Q: What surface of the target does this nanobody cover?

A: The target is the putative damage-inducible protein DinB from Rhodobacterales. The nanobody covers a helical face, where tryptophan and leucine lie beside polar and acidic residues, and the neighbouring loops. All structures and outcomes here are computed predictions, with no binding measured.

Q: Here are the sequences, each numbered sequentially rather than by an antibody scheme.

Target: MITGAYAREMARYSRWENSQLKGFLKALPDEELTRNQGAFFGSIMGTANHLLWGDWIWISRFDKGPGPGGGIPESVSICAGLSDWLSLRDTIDDRITRWSETLGDDELTGPFSWYSAAKEEEVTKPYAQCIIHMFNHQTHHRGQLHQMLTEAGSDAPVSDLVFLPEDF

Starting binder: QVKLQESGGGLVQPGGSLRLSCASSVPISGFYKMGWYRQAPGKQRELVAGIFRGGLTIYADSVKGRFTISRDDAKNTVFLQMNSLTTEDTAVYYCNARVLRSGGAQQYWGQGTQVTVSS

Backbone model:
Amino acid sequence: MITGAYAREMARYSRWENSQLKGFLKALPDEELTRNQGAFFGSIMGTANHLLWGDWIWISRFDKGPGPGGGIPESVSICAGLSDWLSLRDTIDDRITRWSETLGDDELTGPFSWYSAAKEEEVTKPYAQCIIHMFNHQTHHRGQLHQMLTEAGSDAPVSDLVFLPEDF
Amino acid sequence: QVKLQESGGGLVQPGGSLRLSCASSVPISGFYKMGWYRQAPGKQRELVAGIFRGGLTIYADSVKGRFTISRDDAKNTVFLQMNSLTTEDTAVYYCNARVLRSGGAQQYWGQGTQVTVSS
């Protein structure tokens, strides 16, 4: 279904997108970041928090490192403000990169299990599907953030993967 | 009533070290995150370092490699070891704790401790 090379490419793409997003978020006043725009997670900051929470929970399953705790309702507030988000985003991006660099093709044909707090039980799914889901979740919420940035009068990240710089 | 008390601030020469402590009146194992923030005159308060309940640490770029955050749950205390200090580190340092709740988060702040790096 996928290869280790796919995961490494998507990790690079994720870092590139997040690097651009940081720039646009820094350029907005705090009032605009927290204003309720009526989005599913309310504000730019809420949506950015939830995107980061999703990456953090999945990478914690994949690399078996520290996770976010809490569930979707708490995800919108995992960072108090932009400076926290910037630092945590970097830390999680580094974890995703390191994990992708150690990922072998053989394990991608097998199952992946984790304890789901939401279901209060162990869940098993194809490993490749879990990985695809993490990156697909990012794309979904980056789409929301693109529109929210535009509504706020900002530019938004270039999302076309084919323009990913070779040195990212 | 959660109370956070900072200590360990003071005057230090460039290149020196300080260790800040933040004692909590309640067990720190219940906090989602504890951290240190600083505010220099005329500037906004900014993150210095944070430590999450599960042990993950985060740092501002300006302090990576020089500062280390740690916690001692038995003493209900979070520490900030600050090495290789520069005049740009001069600020009031605040301890912060967060509890996540449904629909939001609650924060608690210390009174702040002054750190002055001067020749």

Taking the best design so far as the parent sequence, how does Phe52Trp with Arg101Lys change binding?

A: It sharply erodes predicted binding, leaving no reliable pose. The binder's Phe52, in CDR2, rests against target Trp56 and Leu88, while Arg101 in CDR3 has no steady contact. Tryptophan may be too bulky here, though the swaps are not separated.

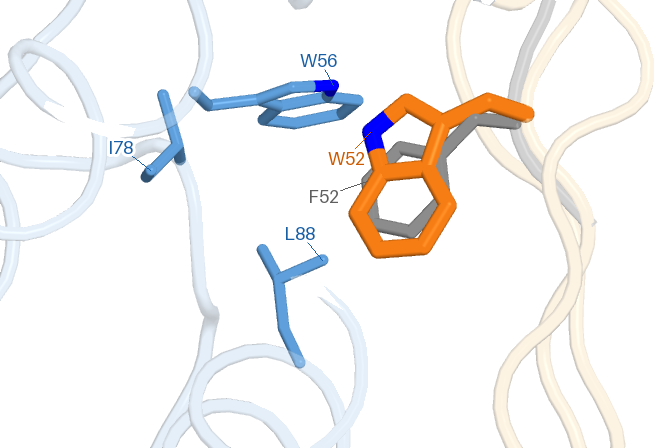
Phe52Trp on the parent's pose, with the old side chain gray, the new one orange, and target Trp56, Ile78 and Leu88 blue. Dashes in these pictures mark polar contacts in a single prediction; a bond that most other predictions lack is treated as absent in the text.

Q: Does Leu56Gly with Thr57Phe impair binding?

A: Yes, predicted binding is badly impaired, and no convincing complex forms. In CDR2, Leu56 nestles against target Trp56, Pro66 and Thr91, whereas Thr57 only grazes that threonine. Glycine removes a hydrophobic side chain, a plausible cause.

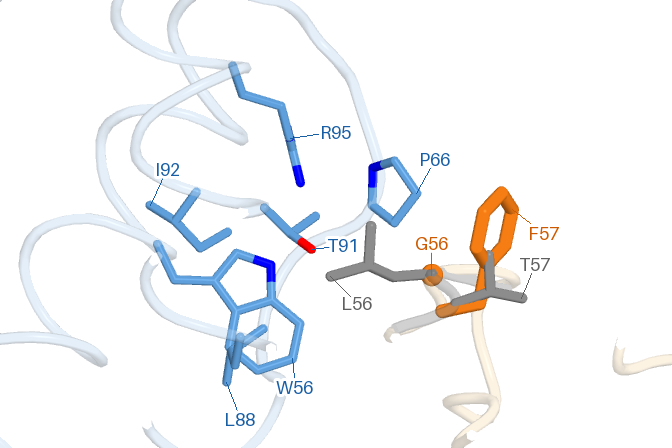
Leu56Gly and Thr57Phe on the parent's pose, near target Trp56, Pro66 and Thr91.

Q: Claim: the mutant with Leu56Phe, Tyr59Pro, Arg98Ser and Gly104Leu binds better than the parent sequence. Agree or disagree?

A: Disagree; it is predicted to bind far worse, without a settled pose. Besides altering Leu56, it disturbs Tyr59, whose backbone hydrogen-bonds to target Ser87, and Arg98, which bonds to the backbone of target Ser77. Gly104 only brushes that serine. Proline lacks a backbone NH and serine has little reach, but no single swap can be blamed.

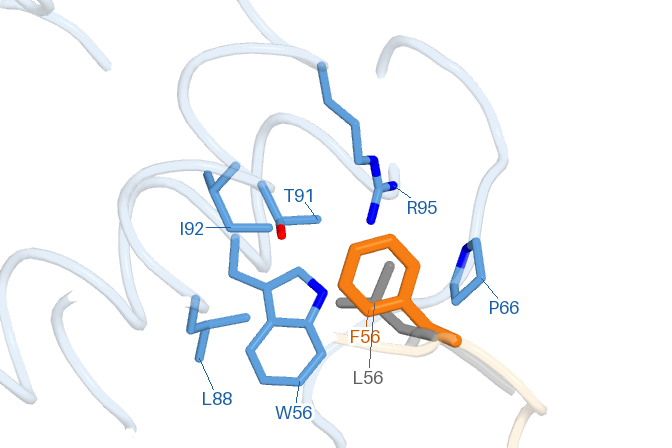
Leu56Phe on the parent's pose, near target Trp56, Pro66 and Thr91.

Q: Does Phe52Tyr leave binding unchanged?

A: No, predicted binding drops steeply, and the placement becomes uncertain. Tyrosine adds only a hydroxyl to the ring that meets target Trp56 and Leu88, suggesting little tolerance there for extra length or polarity.

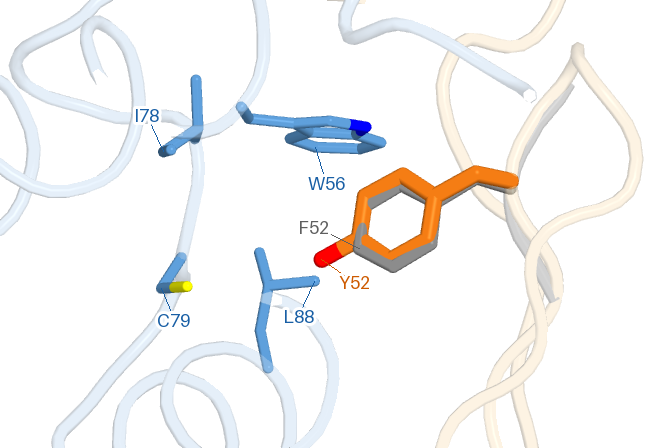
Phe52Tyr beside target Trp56, Ile78, Cys79 and Leu88.

Q: Claim: the Arg101Phe, Ser102Arg mutant and the parent sequence bind about equally. True or false?

A: False; the mutant is predicted to bind better, and both swaps are kept. Neither CDR3 position holds a steady contact before or after, but nearby Leu100 gains packing against target Ser77. The benefit may come indirectly, through loop shape.

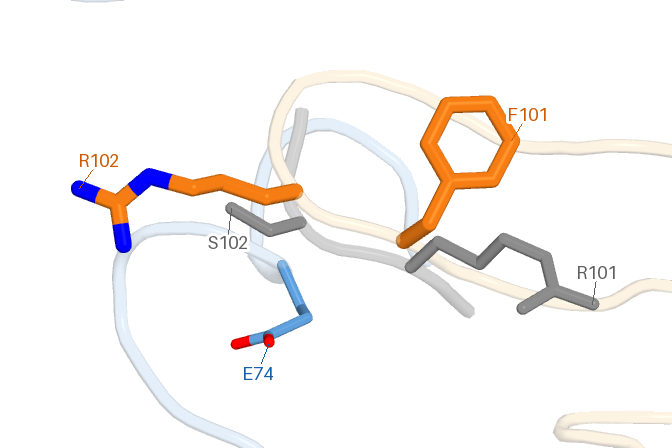
Arg101Phe and Ser102Arg with target Glu74.

Q: Briefly, how does Gly54Glu change binding?

A: It boosts predicted binding and joins the parent sequence. Glycine in this CDR2 position scarcely reaches target Pro66. Glutamate lies against target Pro66 and Gly67 and hydrogen-bonds to the latter's backbone, a natural partner for a carboxylate.

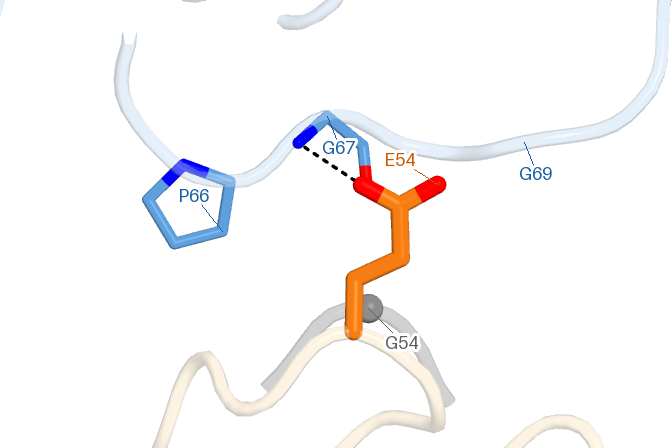
Gly54Glu beside target Pro66, Gly67 and Gly69.

Q: Does Ile58Lys with Leu100Val impair binding?

A: Yes, severely, according to the prediction, which finds no dependable pose. The binder's Ile58 sits against target Ser87 and Leu88, and its Leu100 against target Glu74, Ser77 and Ile78. Lysine brings charge to a packing site and valine shortens the reach; either could be responsible.

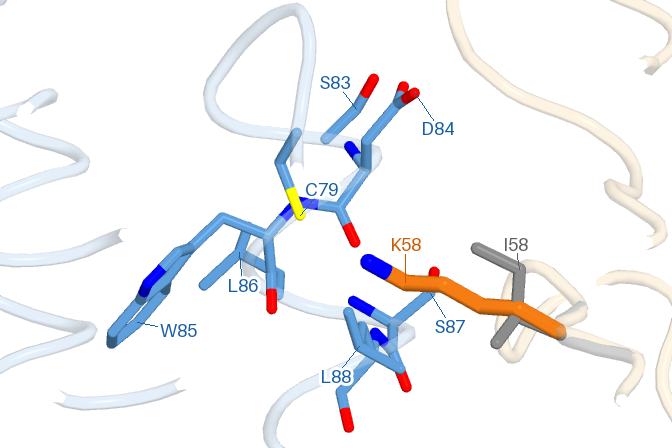
Ile58Lys on the parent's pose, near target Asp84, Ser87 and Leu88.

Q: Claim: the Phe52Ile mutant binds better than the parent sequence. Agree or disagree?

A: Disagree; modelled binding is far worse, with no clear docking. Isoleucine is hydrophobic too, so target Trp56 and Leu88 seem to need the flat shape of the phenyl ring as well.

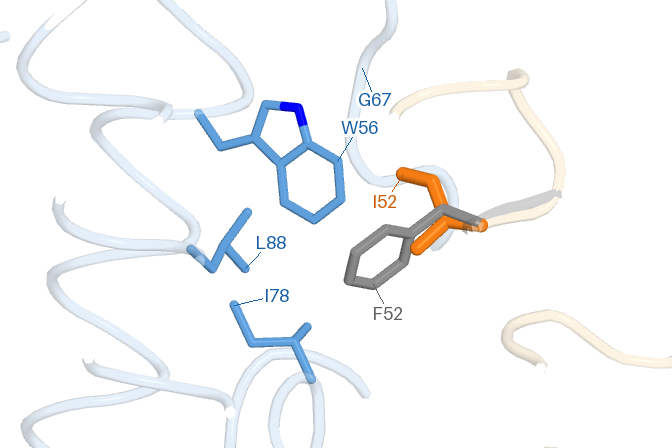
Phe52Ile on the parent's pose, near target Trp56, Ile78 and Leu88.

Q: Does Leu56Ala leave binding unchanged?

A: No, computed binding falls greatly, and no trustworthy pose remains. This swap isolates the binder's Leu56: a methyl group probably cannot span target Trp56, Pro66 and Thr91 as leucine does.

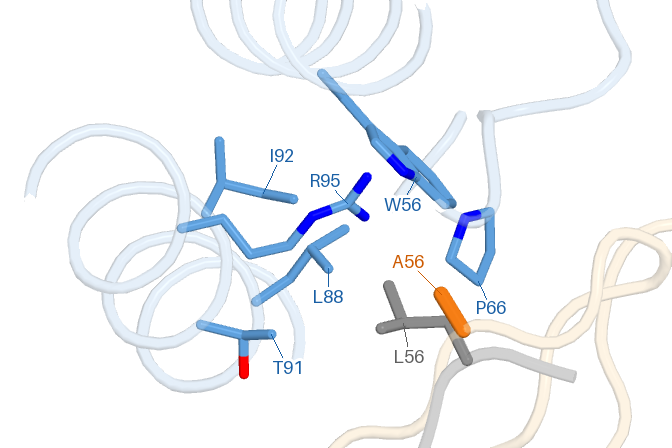
Leu56Ala beside target Trp56, Pro66 and Thr91.

Q: Claim: the Glu54Tyr mutant and the parent sequence bind about equally. True or false?

A: False; the mutant is expected to bind far worse. Tyrosine lies against target Pro68 and Gly69 instead of Pro66 and Gly67, and the backbone hydrogen bond disappears. The binder's Leu56 also loses target Pro66, so the ring appears to unsettle neighbouring packing.

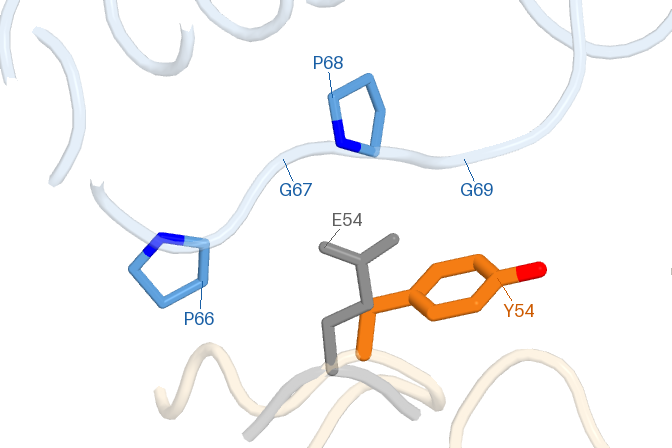
Glu54Tyr beside target Pro66, Gly67, Pro68 and Gly69.

Q: What does Ala105Val do to binding?

A: It strongly erodes predicted binding, and the binder has no assured placement. Ala105 in CDR3 has no steady target contact, so contacts do not explain this. A branched side chain might restrict the loop.

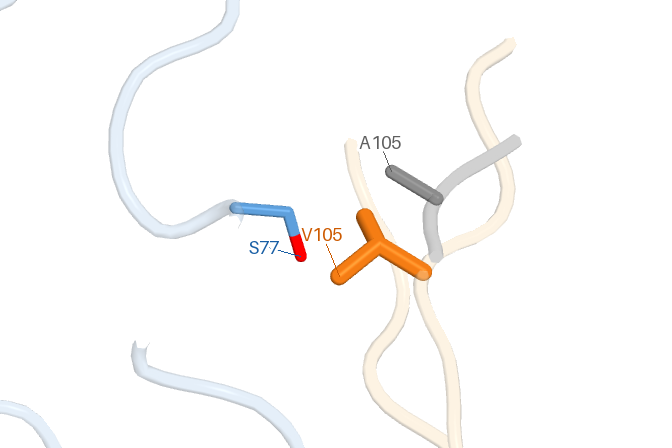
Ala105Val with target Ser77.

Q: Does Arg98Tyr impair binding?

A: No, it improves predicted binding and is carried forward. Like arginine, tyrosine at this CDR3 position hydrogen-bonds to the backbone of target Ser77 and leans on target Ala80. The contacts leave the gain unexplained, though a stiffer side chain may make them at less cost.

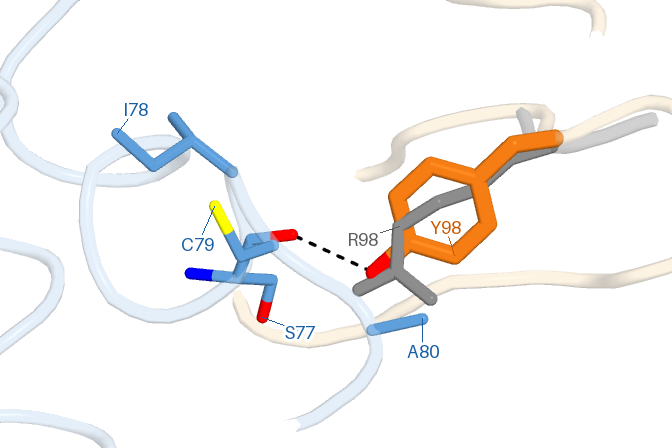
Arg98Tyr beside target Ser77, Ile78, Cys79 and Ala80.

Q: Claim: the Thr57Tyr mutant is a better binder than the parent sequence. Agree or disagree?

A: Disagree; it is predicted to be about equal and is not kept. Either residue merely skims target Thr91. The binder's Glu54 gains contact with target Gly69, without evident benefit.

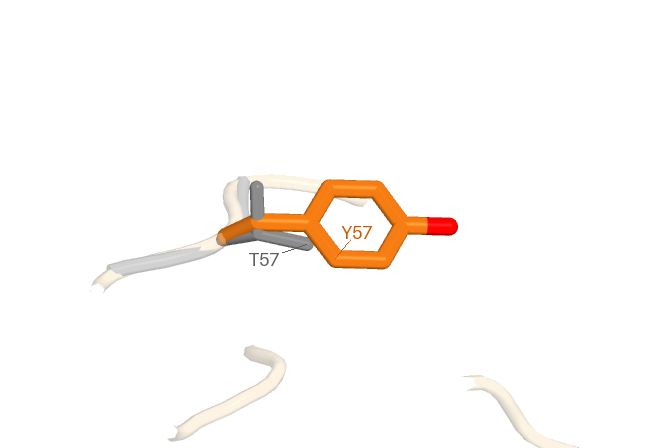
Thr57Tyr, with no target residue close enough to draw.

Q: Does Leu56Pro with Tyr98Gly leave binding unchanged?

A: No, modelled binding plunges, with no credible pose. Proline replaces the leucine lying against target Trp56, Pro66 and Thr91, while glycine removes the side chain reaching target Ser77 and Ala80. Both losses may contribute.

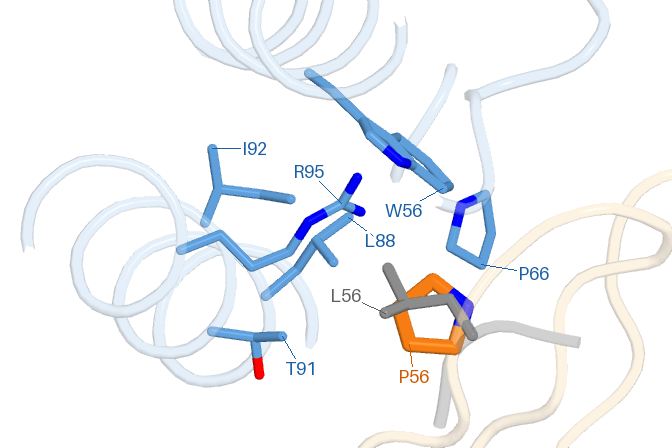
Leu56Pro beside target Trp56, Pro66 and Thr91.

Q: Claim: the mutant with Met34Val, Thr57Glu, Ala105Gly and Gln107Asn binds about as well as the parent sequence. True or false?

A: False; it is predicted to bind better, and all four swaps stay. Before and after, position 34 in CDR1 has no steady contact, 57 grazes target Thr91, and 107 grazes target Ala80. Gly105 now brushes target Ser77, to which the binder's Gly104 gains a backbone hydrogen bond. Added flexibility may let CDR3 settle closer, but the credit belongs to the group.

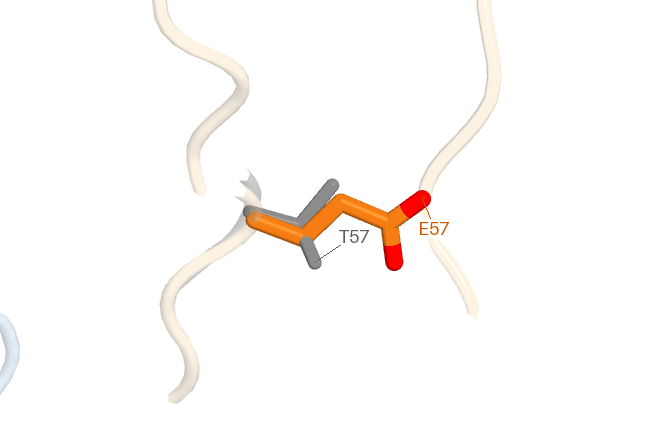
Thr57Glu, with no target residue near enough to show.

Q: How does Arg102Phe change binding?

A: It erodes predicted binding. In the current parent sequence Arg102 rests against target Pro73, and phenylalanine does too, but the binder's Leu100 loses target Ile78. The cost may therefore lie elsewhere in the loop.

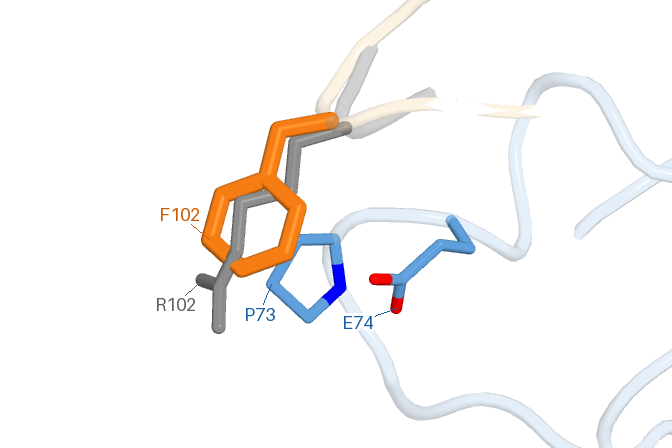
Arg102Phe beside target Pro73 and Glu74.

Q: Do Glu54Leu, Leu56Phe, Glu57Leu and Ile58Leu together impair binding?

A: Yes, predicted binding is heavily impaired, and the pose is unresolved. Leucine cannot reproduce Glu54's hydrogen bond to target Gly67. The swaps at 56 and 58 reshape side chains fitted against target Trp56, Pro66, Ser87, Leu88 and Thr91, while 57 is peripheral. Their separate effects are unknown.

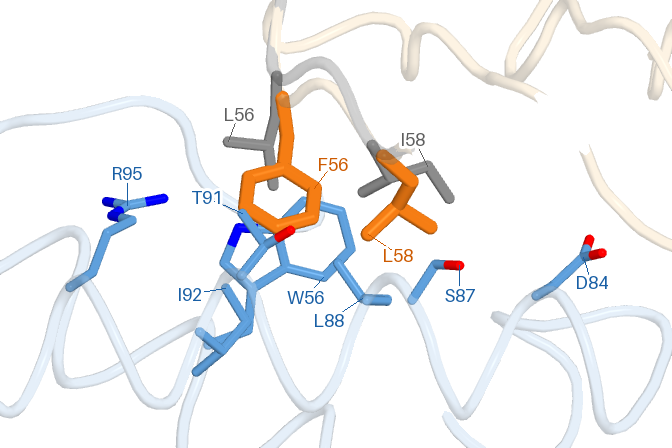
Leu56Phe and Ile58Leu on the parent's pose, near target Trp56, Ser87, Leu88 and Thr91.

Q: Claim: the Phe52Gly mutant binds better than the parent sequence. Agree or disagree?

A: Disagree; computed binding is far worse. Glycine loses the packing against target Trp56 and Leu88 and the binder shifts, suggesting that the ring helps fix its position.

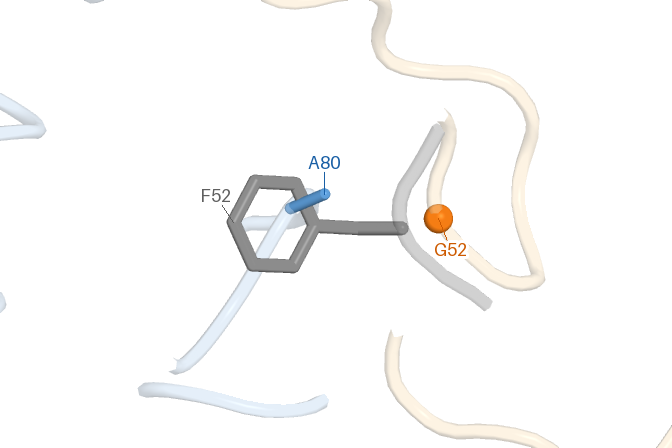
Phe52Gly, with the parent laid onto the new pose and target Ala80 shown.

Q: Which design is best overall?

A: It carries Met34Val, Gly54Glu, Thr57Glu, Arg98Tyr, Arg101Phe, Ser102Arg, Ala105Gly and Gln107Asn. It is predicted to bind far better than the start, with a confidently modelled interface.

Final binder: QVKLQESGGGLVQPGGSLRLSCASSVPISGFYKVGWYRQAPGKQRELVAGIFREGLEIYADSVKGRFTISRDDAKNTVFLQMNSLTTEDTAVYYCNAYVLFRGGGQNYWGQGTQVTVSS

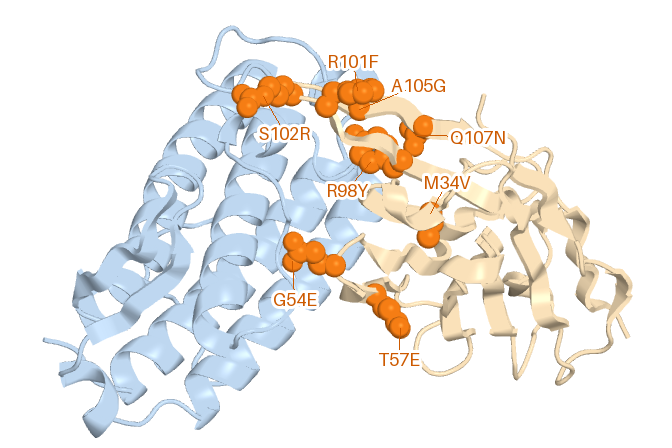
The final complex, with the target pale blue, the binder pale orange and the side chains that differ from the start as orange spheres.

Q: What does this target want from a binder?

A: The predictions favor closely fitted hydrophobic CDR2 side chains around target Trp56 and Leu88: Phe52, Leu56 and probably Ile58, which is never swapped alone. Beside them they favor side chains that hydrogen-bond to loop backbone, Glu54 to target Gly67 and Tyr98 to target Ser77.

In CDR3 they favor Leu100 against target Glu74, Ser77 and Ile78, and Arg102 against target Pro73, with the backbones of binder Gly103 and Gly104 bonding to target Pro73 and Ser77. Other contacts persist but are not tested singly: binder Lys33 and Tyr37 with target Asp84, Tyr32 with target Pro68, Leu47 with target Ser83, and Tyr59 with target Ser87.

Binder position 57 appears tolerant. The predictions argue against replacing Phe52, even conservatively, shortening Leu56, putting tyrosine at 54 or phenylalanine at 102, and enlarging position 105 to valine.